# Minibinder designs against a DUF7832 domain-containing protein

Target, a DUF7832 domain-containing protein from Gammaproteobacteria: MSKTYAKLQLHGEDRNAEKLGAYIAWLIANDLMSDYQIKVCGADIAMVRMQAMTGPAFLTTVLDGEFKQSQLNDLGQLFSEHYFMTDKYTEDYGSCQYEGDDEWHRFDELSPKISAAFRLWKQPATKKGMAKIIQFPFGKKR

Starting binder, 67 residues: MSREEATRRFREEVGRLLRRMERTMEAYEELFRKGEADEEIARAYRRRSDEFVEEIERAIREYLAAQ

A model of the two together, with the target as the first chain:
């Protein structure tokens, strides 16, 4: 059963279409969608990559307001659980200064922050964290 | 706003618009190479290209209005 990462909130103070949609647009731009999702909605994915459809519009009209684990490939799932499902994405999104209505202007400010987090997370853990994870998680069960 | 500041804003905005259009072009070219650029995709690409032209024209008008 696929895990739900988030659902679209259209009303009130918890409106999140822009926040969720921008992250999904970044996932699409970085080839992190699942093969199945590409097969069933590849034309819409292509339109987002061409910036002919916004991420919020894709979330709303193509994903029916539900952002799910099964929509992503393995790498996308791992990163999203590290970054999106923690405070990290919310902090980066909140650090953006653009307050206008142009989704792609917002994306231009936000996308580099997500990409930097992604690149940092992808660094071989042996430089810093992977050797610790391999070594310390097994030892720490003690 | 000073002419110097208006010039800087114009260059930054045009630079942003050019980079966006470059990404759009690269995405379309990849789809075309893969044989995945059907008529709907080509129409979306043309619409995005028309929007880019309008965005550049608006940036030019704002720059000139600040002179």

The target site ran from Ala46 to Ala52, with exposed methionines at 47 and 50, and extended to a second patch around Trp104, His105 and Asp108. The binder's first helix crossed both patches, while its second lay against the methionines. All structures and binding changes described here were computed, not measured. Each design was built on and compared with the incumbent, the best design up to that point.

## 1. A27R

Binder Ala27, in the first helix, rested against target Arg49 and Met50. The variant was predicted to be affinity-lowering. It had no reliable docked structure. Arginine was probably too large for this spot, and would have brought positive charge close to Arg49.

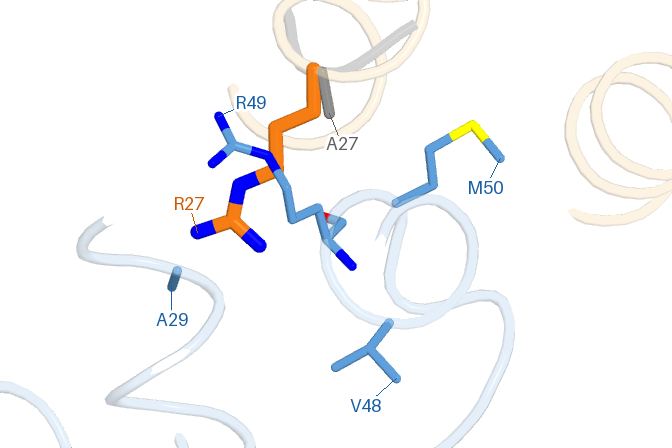
A27R overlaid on the earlier pose near Arg49 and Met50, with the old side chain gray, the new one orange and target residues blue. Here and below, any dashes link polar atoms that lie close in one sampled model; only those that persist from model to model count as bonds in the text.

## 2. R20P and L31I

In the first helix, Arg20 hydrogen-bonded to target Gln51 and lay against Trp104 and Asp108, while Leu31 touched target Ala46. The replacements made the binder bind worse in the prediction, and its placement became uncertain. Proline lacks the backbone NH that a helix needs, making it the likelier culprit.

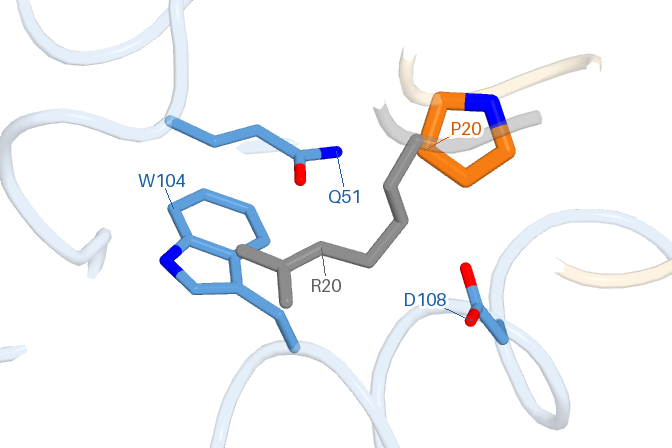
R20P beside target Gln51, Trp104 and Asp108.

## 3. R16E, L31S and E40D

Binder Arg16 touched target His105 and formed a salt bridge with Asp108. Leu31 met Ala46, and Glu40, in the second helix, grazed Met47. With these replacements, the binder ended up with weaker predicted binding. No dependable pose emerged. Glutamate may have repelled Asp108, and serine offered Ala46 little nonpolar surface, but the effects could not be separated.

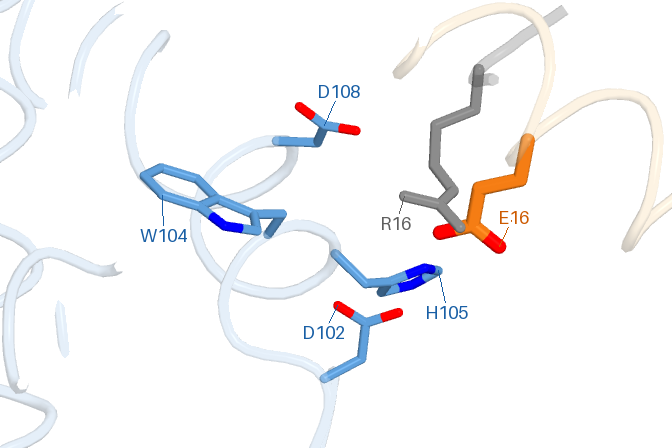
R16E with target Asp102, Trp104, His105 and Asp108.

## 4. R16H and A27W

Binder Arg16 lay against target His105 and Asp108, and Ala27 against Arg49 and Met50. The computed effect on binding was unfavorable. The complex could not be modelled with confidence. As in design 1, crowding at position 27 was plausible, although the shorter, mostly neutral histidine may also have cost the pairing with Asp108.

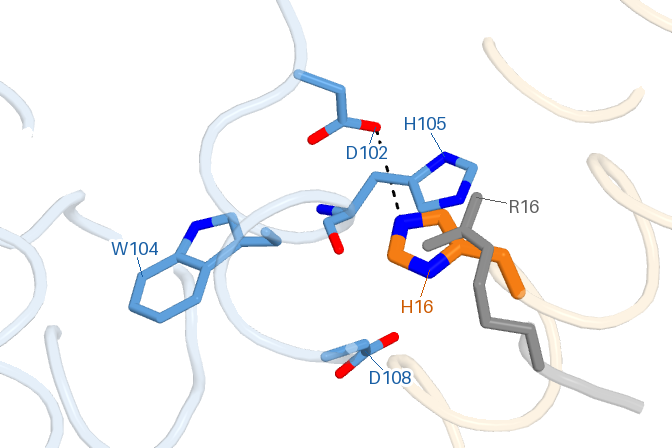
R16H near target Trp104, His105 and Asp108.

## 5. R16L, R23M and E30Y

All three original residues formed salt bridges from the first helix: Arg16 and Arg23 with target Asp108, and Glu30 with target Arg49. This variant was predicted to lower affinity. Its docking was uncertain. Neutral side chains could not keep those bridges, and losing charge pairing at both ends of the site may have been too much.

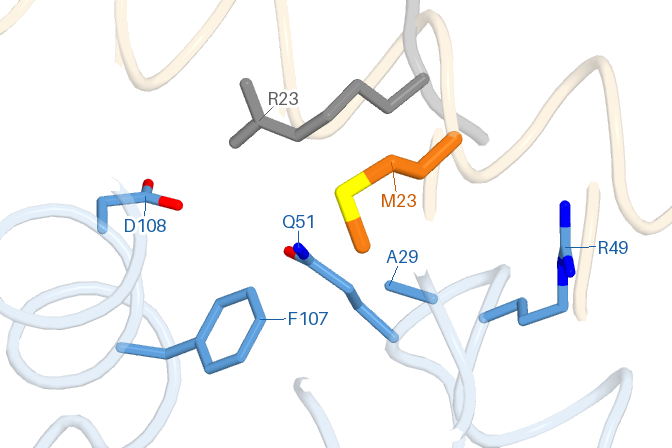
R23M with target Arg49, Gln51, Phe107 and Asp108.

## 6. R20Q and L31I

Binder Arg20 contacted target Gln51, Trp104 and Asp108, and Leu31 contacted Ala46. The pair made the binder bind far better in the prediction, and this design became the incumbent.

Gln20 nestled against Gln51 and Trp104 and hydrogen-bonded to the Trp104 backbone. Ile31 touched Met50 as well as Ala46. Binder Arg19 gained a salt bridge to Asp108 as Arg16 lost its own, and binder Arg48 formed hydrogen bonds to the side chain and backbone of Gln51. A shorter, neutral residue at 20 may have let the helices seat more closely. Design 2 also carried Ile31, so glutamine clearly outperformed proline, but the gain over the start could not be assigned to either replacement alone.

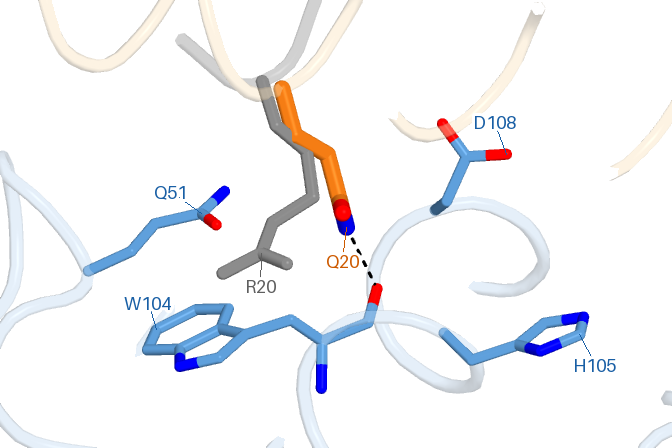
R20Q among target Gln51, Trp104, His105 and Asp108.

## 7. R48Y

Binder Arg48, in the second helix, hydrogen-bonded to target Gln51 and leaned on Gln51 and Trp104. For R48Y, predicted binding ended up far worse. No trustworthy pose remained. A rigid phenol ring probably could not reproduce the reach and multiple hydrogen-bond donors of arginine.

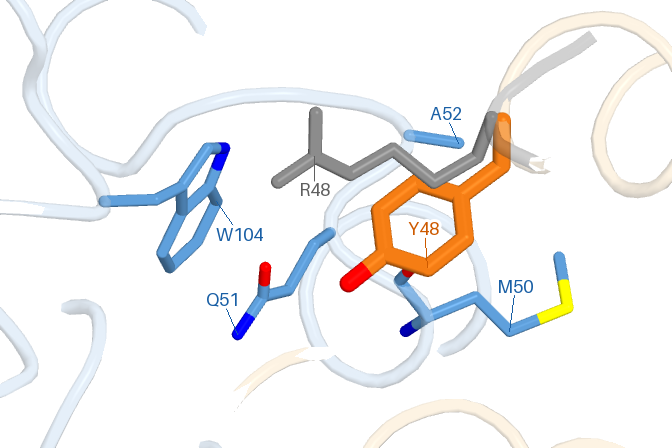
R48Y overlaid on the earlier pose near target Gln51, Ala52 and Trp104.

## 8. A44H

Binder Ala44, in the second helix, sat against target Met47. The modelled effect on binding was strongly unfavorable. The binder could no longer be placed reliably. A methyl group suited close approach to the methionine, whereas a larger, polar ring likely held the helix away.

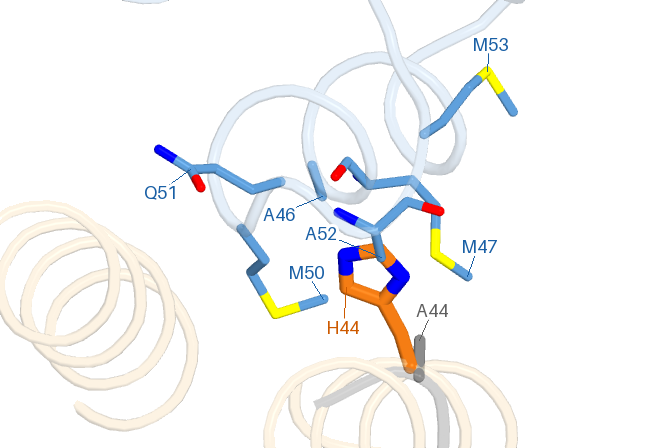
A44H overlaid on the earlier pose near target Met47, Met50 and Ala52.

## 9. E30D

In the incumbent, binder Glu30 no longer made a steady target contact. E30D was predicted to be affinity-enhancing and was carried forward. Asp30 formed a salt bridge with target Arg49. The charge was unchanged, so the shorter, less flexible side chain probably positioned its carboxylate better in this pose.

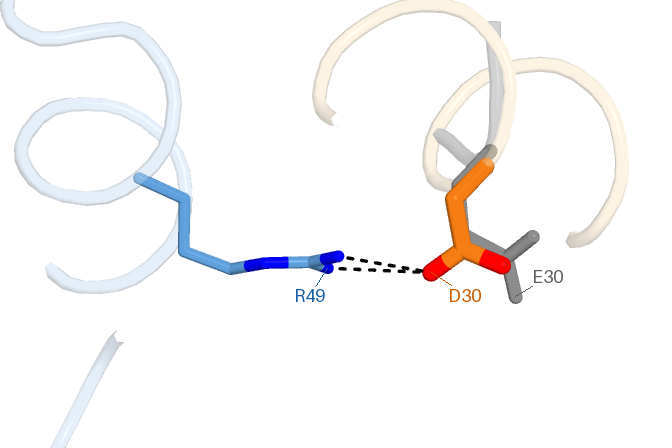
E30D beside target Arg49.

## 10. E40D

Binder Glu40 lay against target Met47. The replacement left predicted binding about the same, and the incumbent stayed. Asp40 only brushed Met47, suggesting that this contact contributed little. The same shortening that helped at position 30 brought nothing beside an uncharged partner.

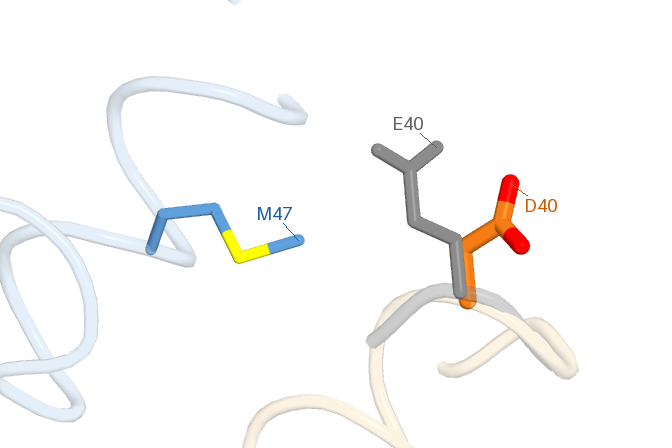
E40D beside target Met47.

## 11. E13D, E40Q and R48E

Binder Glu13 grazed target His105, Glu40 touched Met47, and Arg48 hydrogen-bonded to Gln51. With these changes, the binder ended up binding far worse in the model. Its pose was unresolved. The first two replacements were conservative, so suspicion fell on R48E: a carboxylate could not donate hydrogen bonds as arginine did, and design 7 had already shown this position to be sensitive.

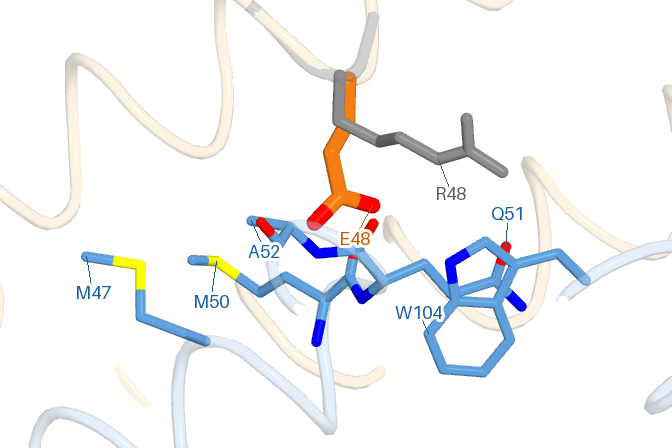
R48E overlaid on the earlier pose near target Met50, Gln51 and Trp104.

## 12. E55K

Binder Glu55, in the second helix, had no persistent target contact. The predicted effect of E55K on binding was unfavorable. Lys55 nevertheless formed a salt bridge with target Asp102. Binder Gln20 also gained a hydrogen bond to Asp108, while Arg19 lost its bridge there. The contacts did not clearly explain the decline, but a new charge pair was evidently no guarantee of improvement.

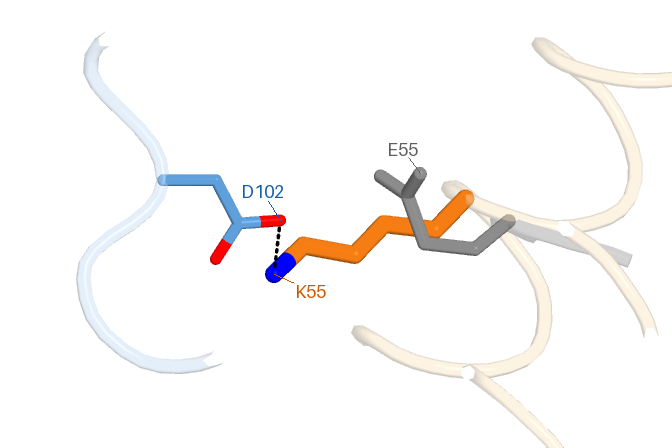
E55K beside target Asp102.

## 13. R16H, R19V and I31W

Binder Arg16 hydrogen-bonded to target His105 and touched Asp108, Arg19 paired with Asp108, and Ile31 fitted against Ala46 and Met50. The variant was predicted to lower affinity sharply. It gave no credible docked structure. Removing both arginines may have left Asp108 poorly matched, and tryptophan may have overfilled the space at 31.

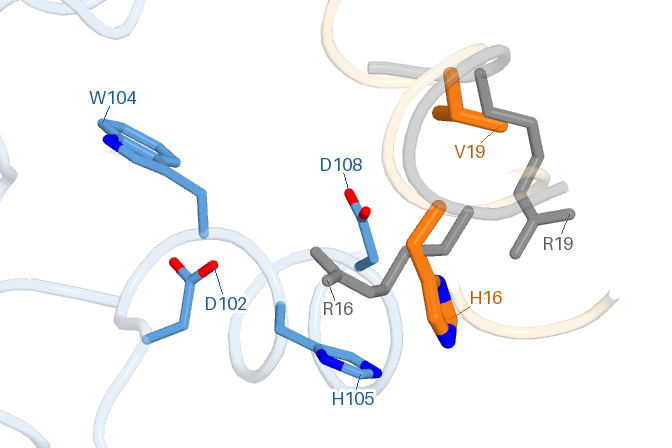
R16H and R19V near target Trp104, His105 and Asp108.

## 14. E22R, R33A and R43E

None of binder Glu22, Arg33 or Arg43 touched the target steadily. Together the replacements made the binder bind better in the prediction, and all three entered the incumbent. The new residues also stayed clear of the target, so contacts did not account for the gain. Changes in helix stability or surface charge distribution were possible causes.

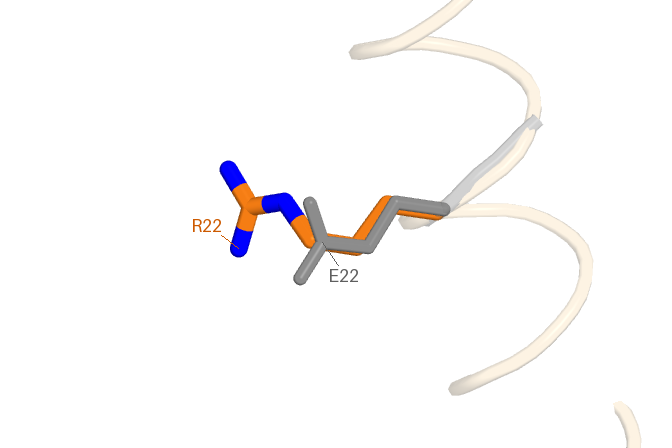
E22R, with no target residue close enough to be drawn.

## 15. R16S, T24L and R48L

Binder Arg16 touched target His105 and Asp108. Thr24 lay against Met50 and hydrogen-bonded to its backbone, and Arg48 hydrogen-bonded to Gln51. Here the binder ended up with poorer predicted binding.

Ser16 kept contact with His105 and hydrogen-bonded to Asp108. Leu24 still touched Met50 and Leu48 met Ala52, but neither side chain could form the old hydrogen bonds. Binder Gln20 lost its bond to the Trp104 backbone, and Tyr45 left Met50. New bonds to Gln51 from Arg23 and the Gln20 backbone apparently did not compensate.

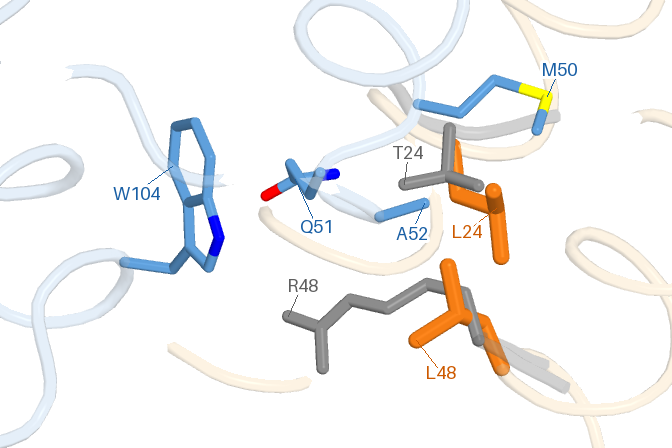
R48L and T24L with target Met50, Gln51, Ala52 and Trp104.

## 16. Y28L, E40F and F52S

Binder Tyr28 rested on target Met50, Glu40 on Met47, and Phe52 barely reached Gln51. The computed effect on binding was strongly unfavorable.

The binder shifted. Leu28 remained on Met50, Phe40 lay against target Gly42 and Ala43, and Ser52 had no stable contact. Binder Arg23 picked up Gln51 and Trp104, and Ile31 reached Arg49, but Arg16 and Arg19 lost their contacts in the His105 and Asp108 patch. The new ring may have drawn the binder out of position, or losing two aromatic residues may have loosened its helices.

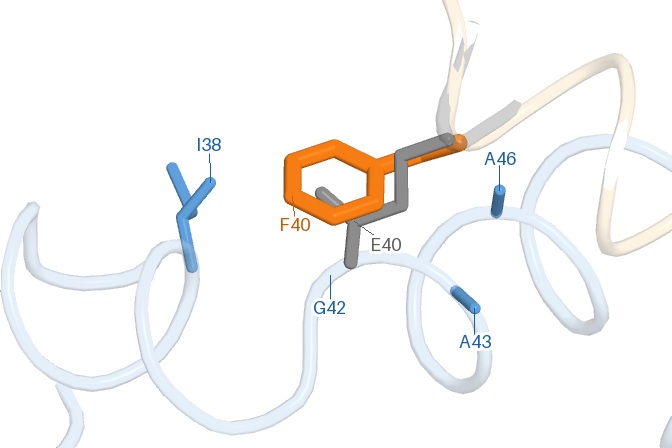
E40F near target Gly42, Ala43 and Ala46, with the old binder overlaid on the new pose.

## 17. Q20I, Y28L and D30E

Binder Gln20 touched target Gln51 and hydrogen-bonded to the Trp104 backbone, Tyr28 contacted Met50, and Asp30 paired with Arg49. The variant was predicted to be strongly affinity-lowering. No pose could be assigned with confidence. Isoleucine lacked the hydrogen-bonding amide, and D30E undid the change from design 9. Y28L had now appeared in two large declines, though never alone.

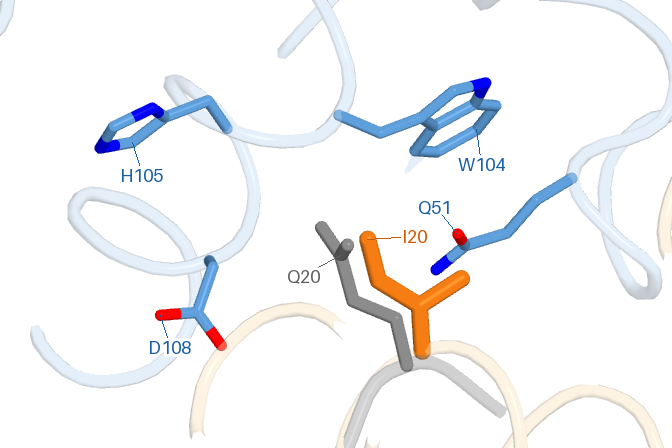
Q20I overlaid on the earlier pose near target Gln51, Trp104 and Asp108.

## 18. A6L, R19G and F32K

Binder Arg19 formed a salt bridge with target Asp108, while Ala6 and Phe32 had no lasting target contacts. The replacements made little difference to predicted binding and were not kept. None of the new residues engaged the target steadily. Binder Arg16 instead bridged to Asp108 and hydrogen-bonded to His105, and Gln20 bonded to Asp108 while losing its packing against Trp104. Arg16 thus seemed able to stand in for Arg19.

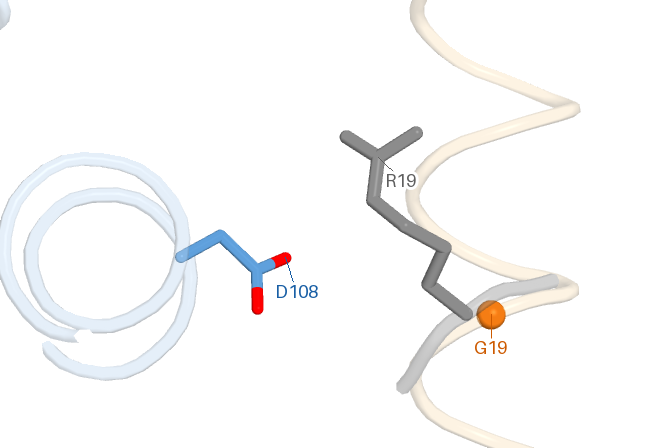
R19G beside target Asp108.

## The best design and what the target favors

Design 14 was the best overall, carrying R20Q, E22R, E30D, L31I, R33A and R43E. Its modelled interface was confident, and its predicted binding was far better than that of the start.

Final binder: MSREEATRRFREEVGRLLRQMRRTMEAYEDIFAKGEADEEIAEAYRRRSDEFVEEIERAIREYLAAQ

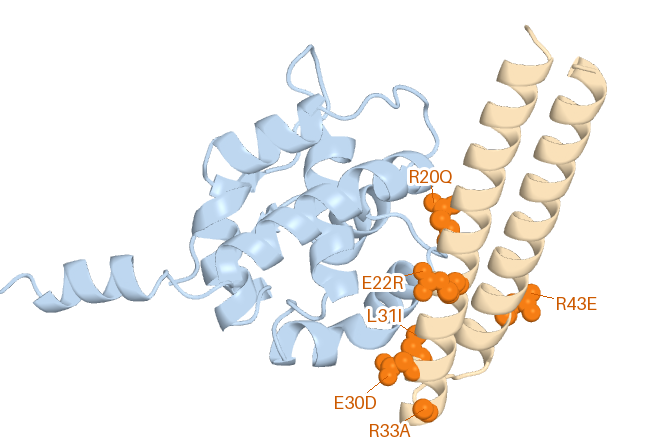
The final complex, with the target pale blue, the binder pale orange and side chains that differ from the start as orange spheres.

The predictions favored a close fit around target Met50, supplied by binder Thr24, Ala27, Tyr28, Ile31, Ile41 and Tyr45. Alanine suited positions 27 and 44, the latter facing Met47, and the larger residues tried there lowered predicted binding.

Around this nonpolar center, the predictions favored well-placed polar groups: glutamine at 20 for the target's Trp104 backbone, threonine at 24 for the Met50 backbone, and arginine at 48 for Gln51. The evidence was firmest for Arg48, which was also tested alone. Target Arg49 was best matched by aspartate at 30. Asp108 appeared to need a nearby arginine, and Arg16 could cover for the loss of Arg19.

The models argued against proline at 20, bulk at 27 or 44, and trading hydrogen-bonding side chains for hydrophobic ones. Like charges remained close in the final design, binder Lys34 near target Arg49 and Glu55 near Asp102, but reversing the latter weakened predicted binding. The predictions favored keeping the existing fit and hydrogen bonds over adding a charge pair at the edge.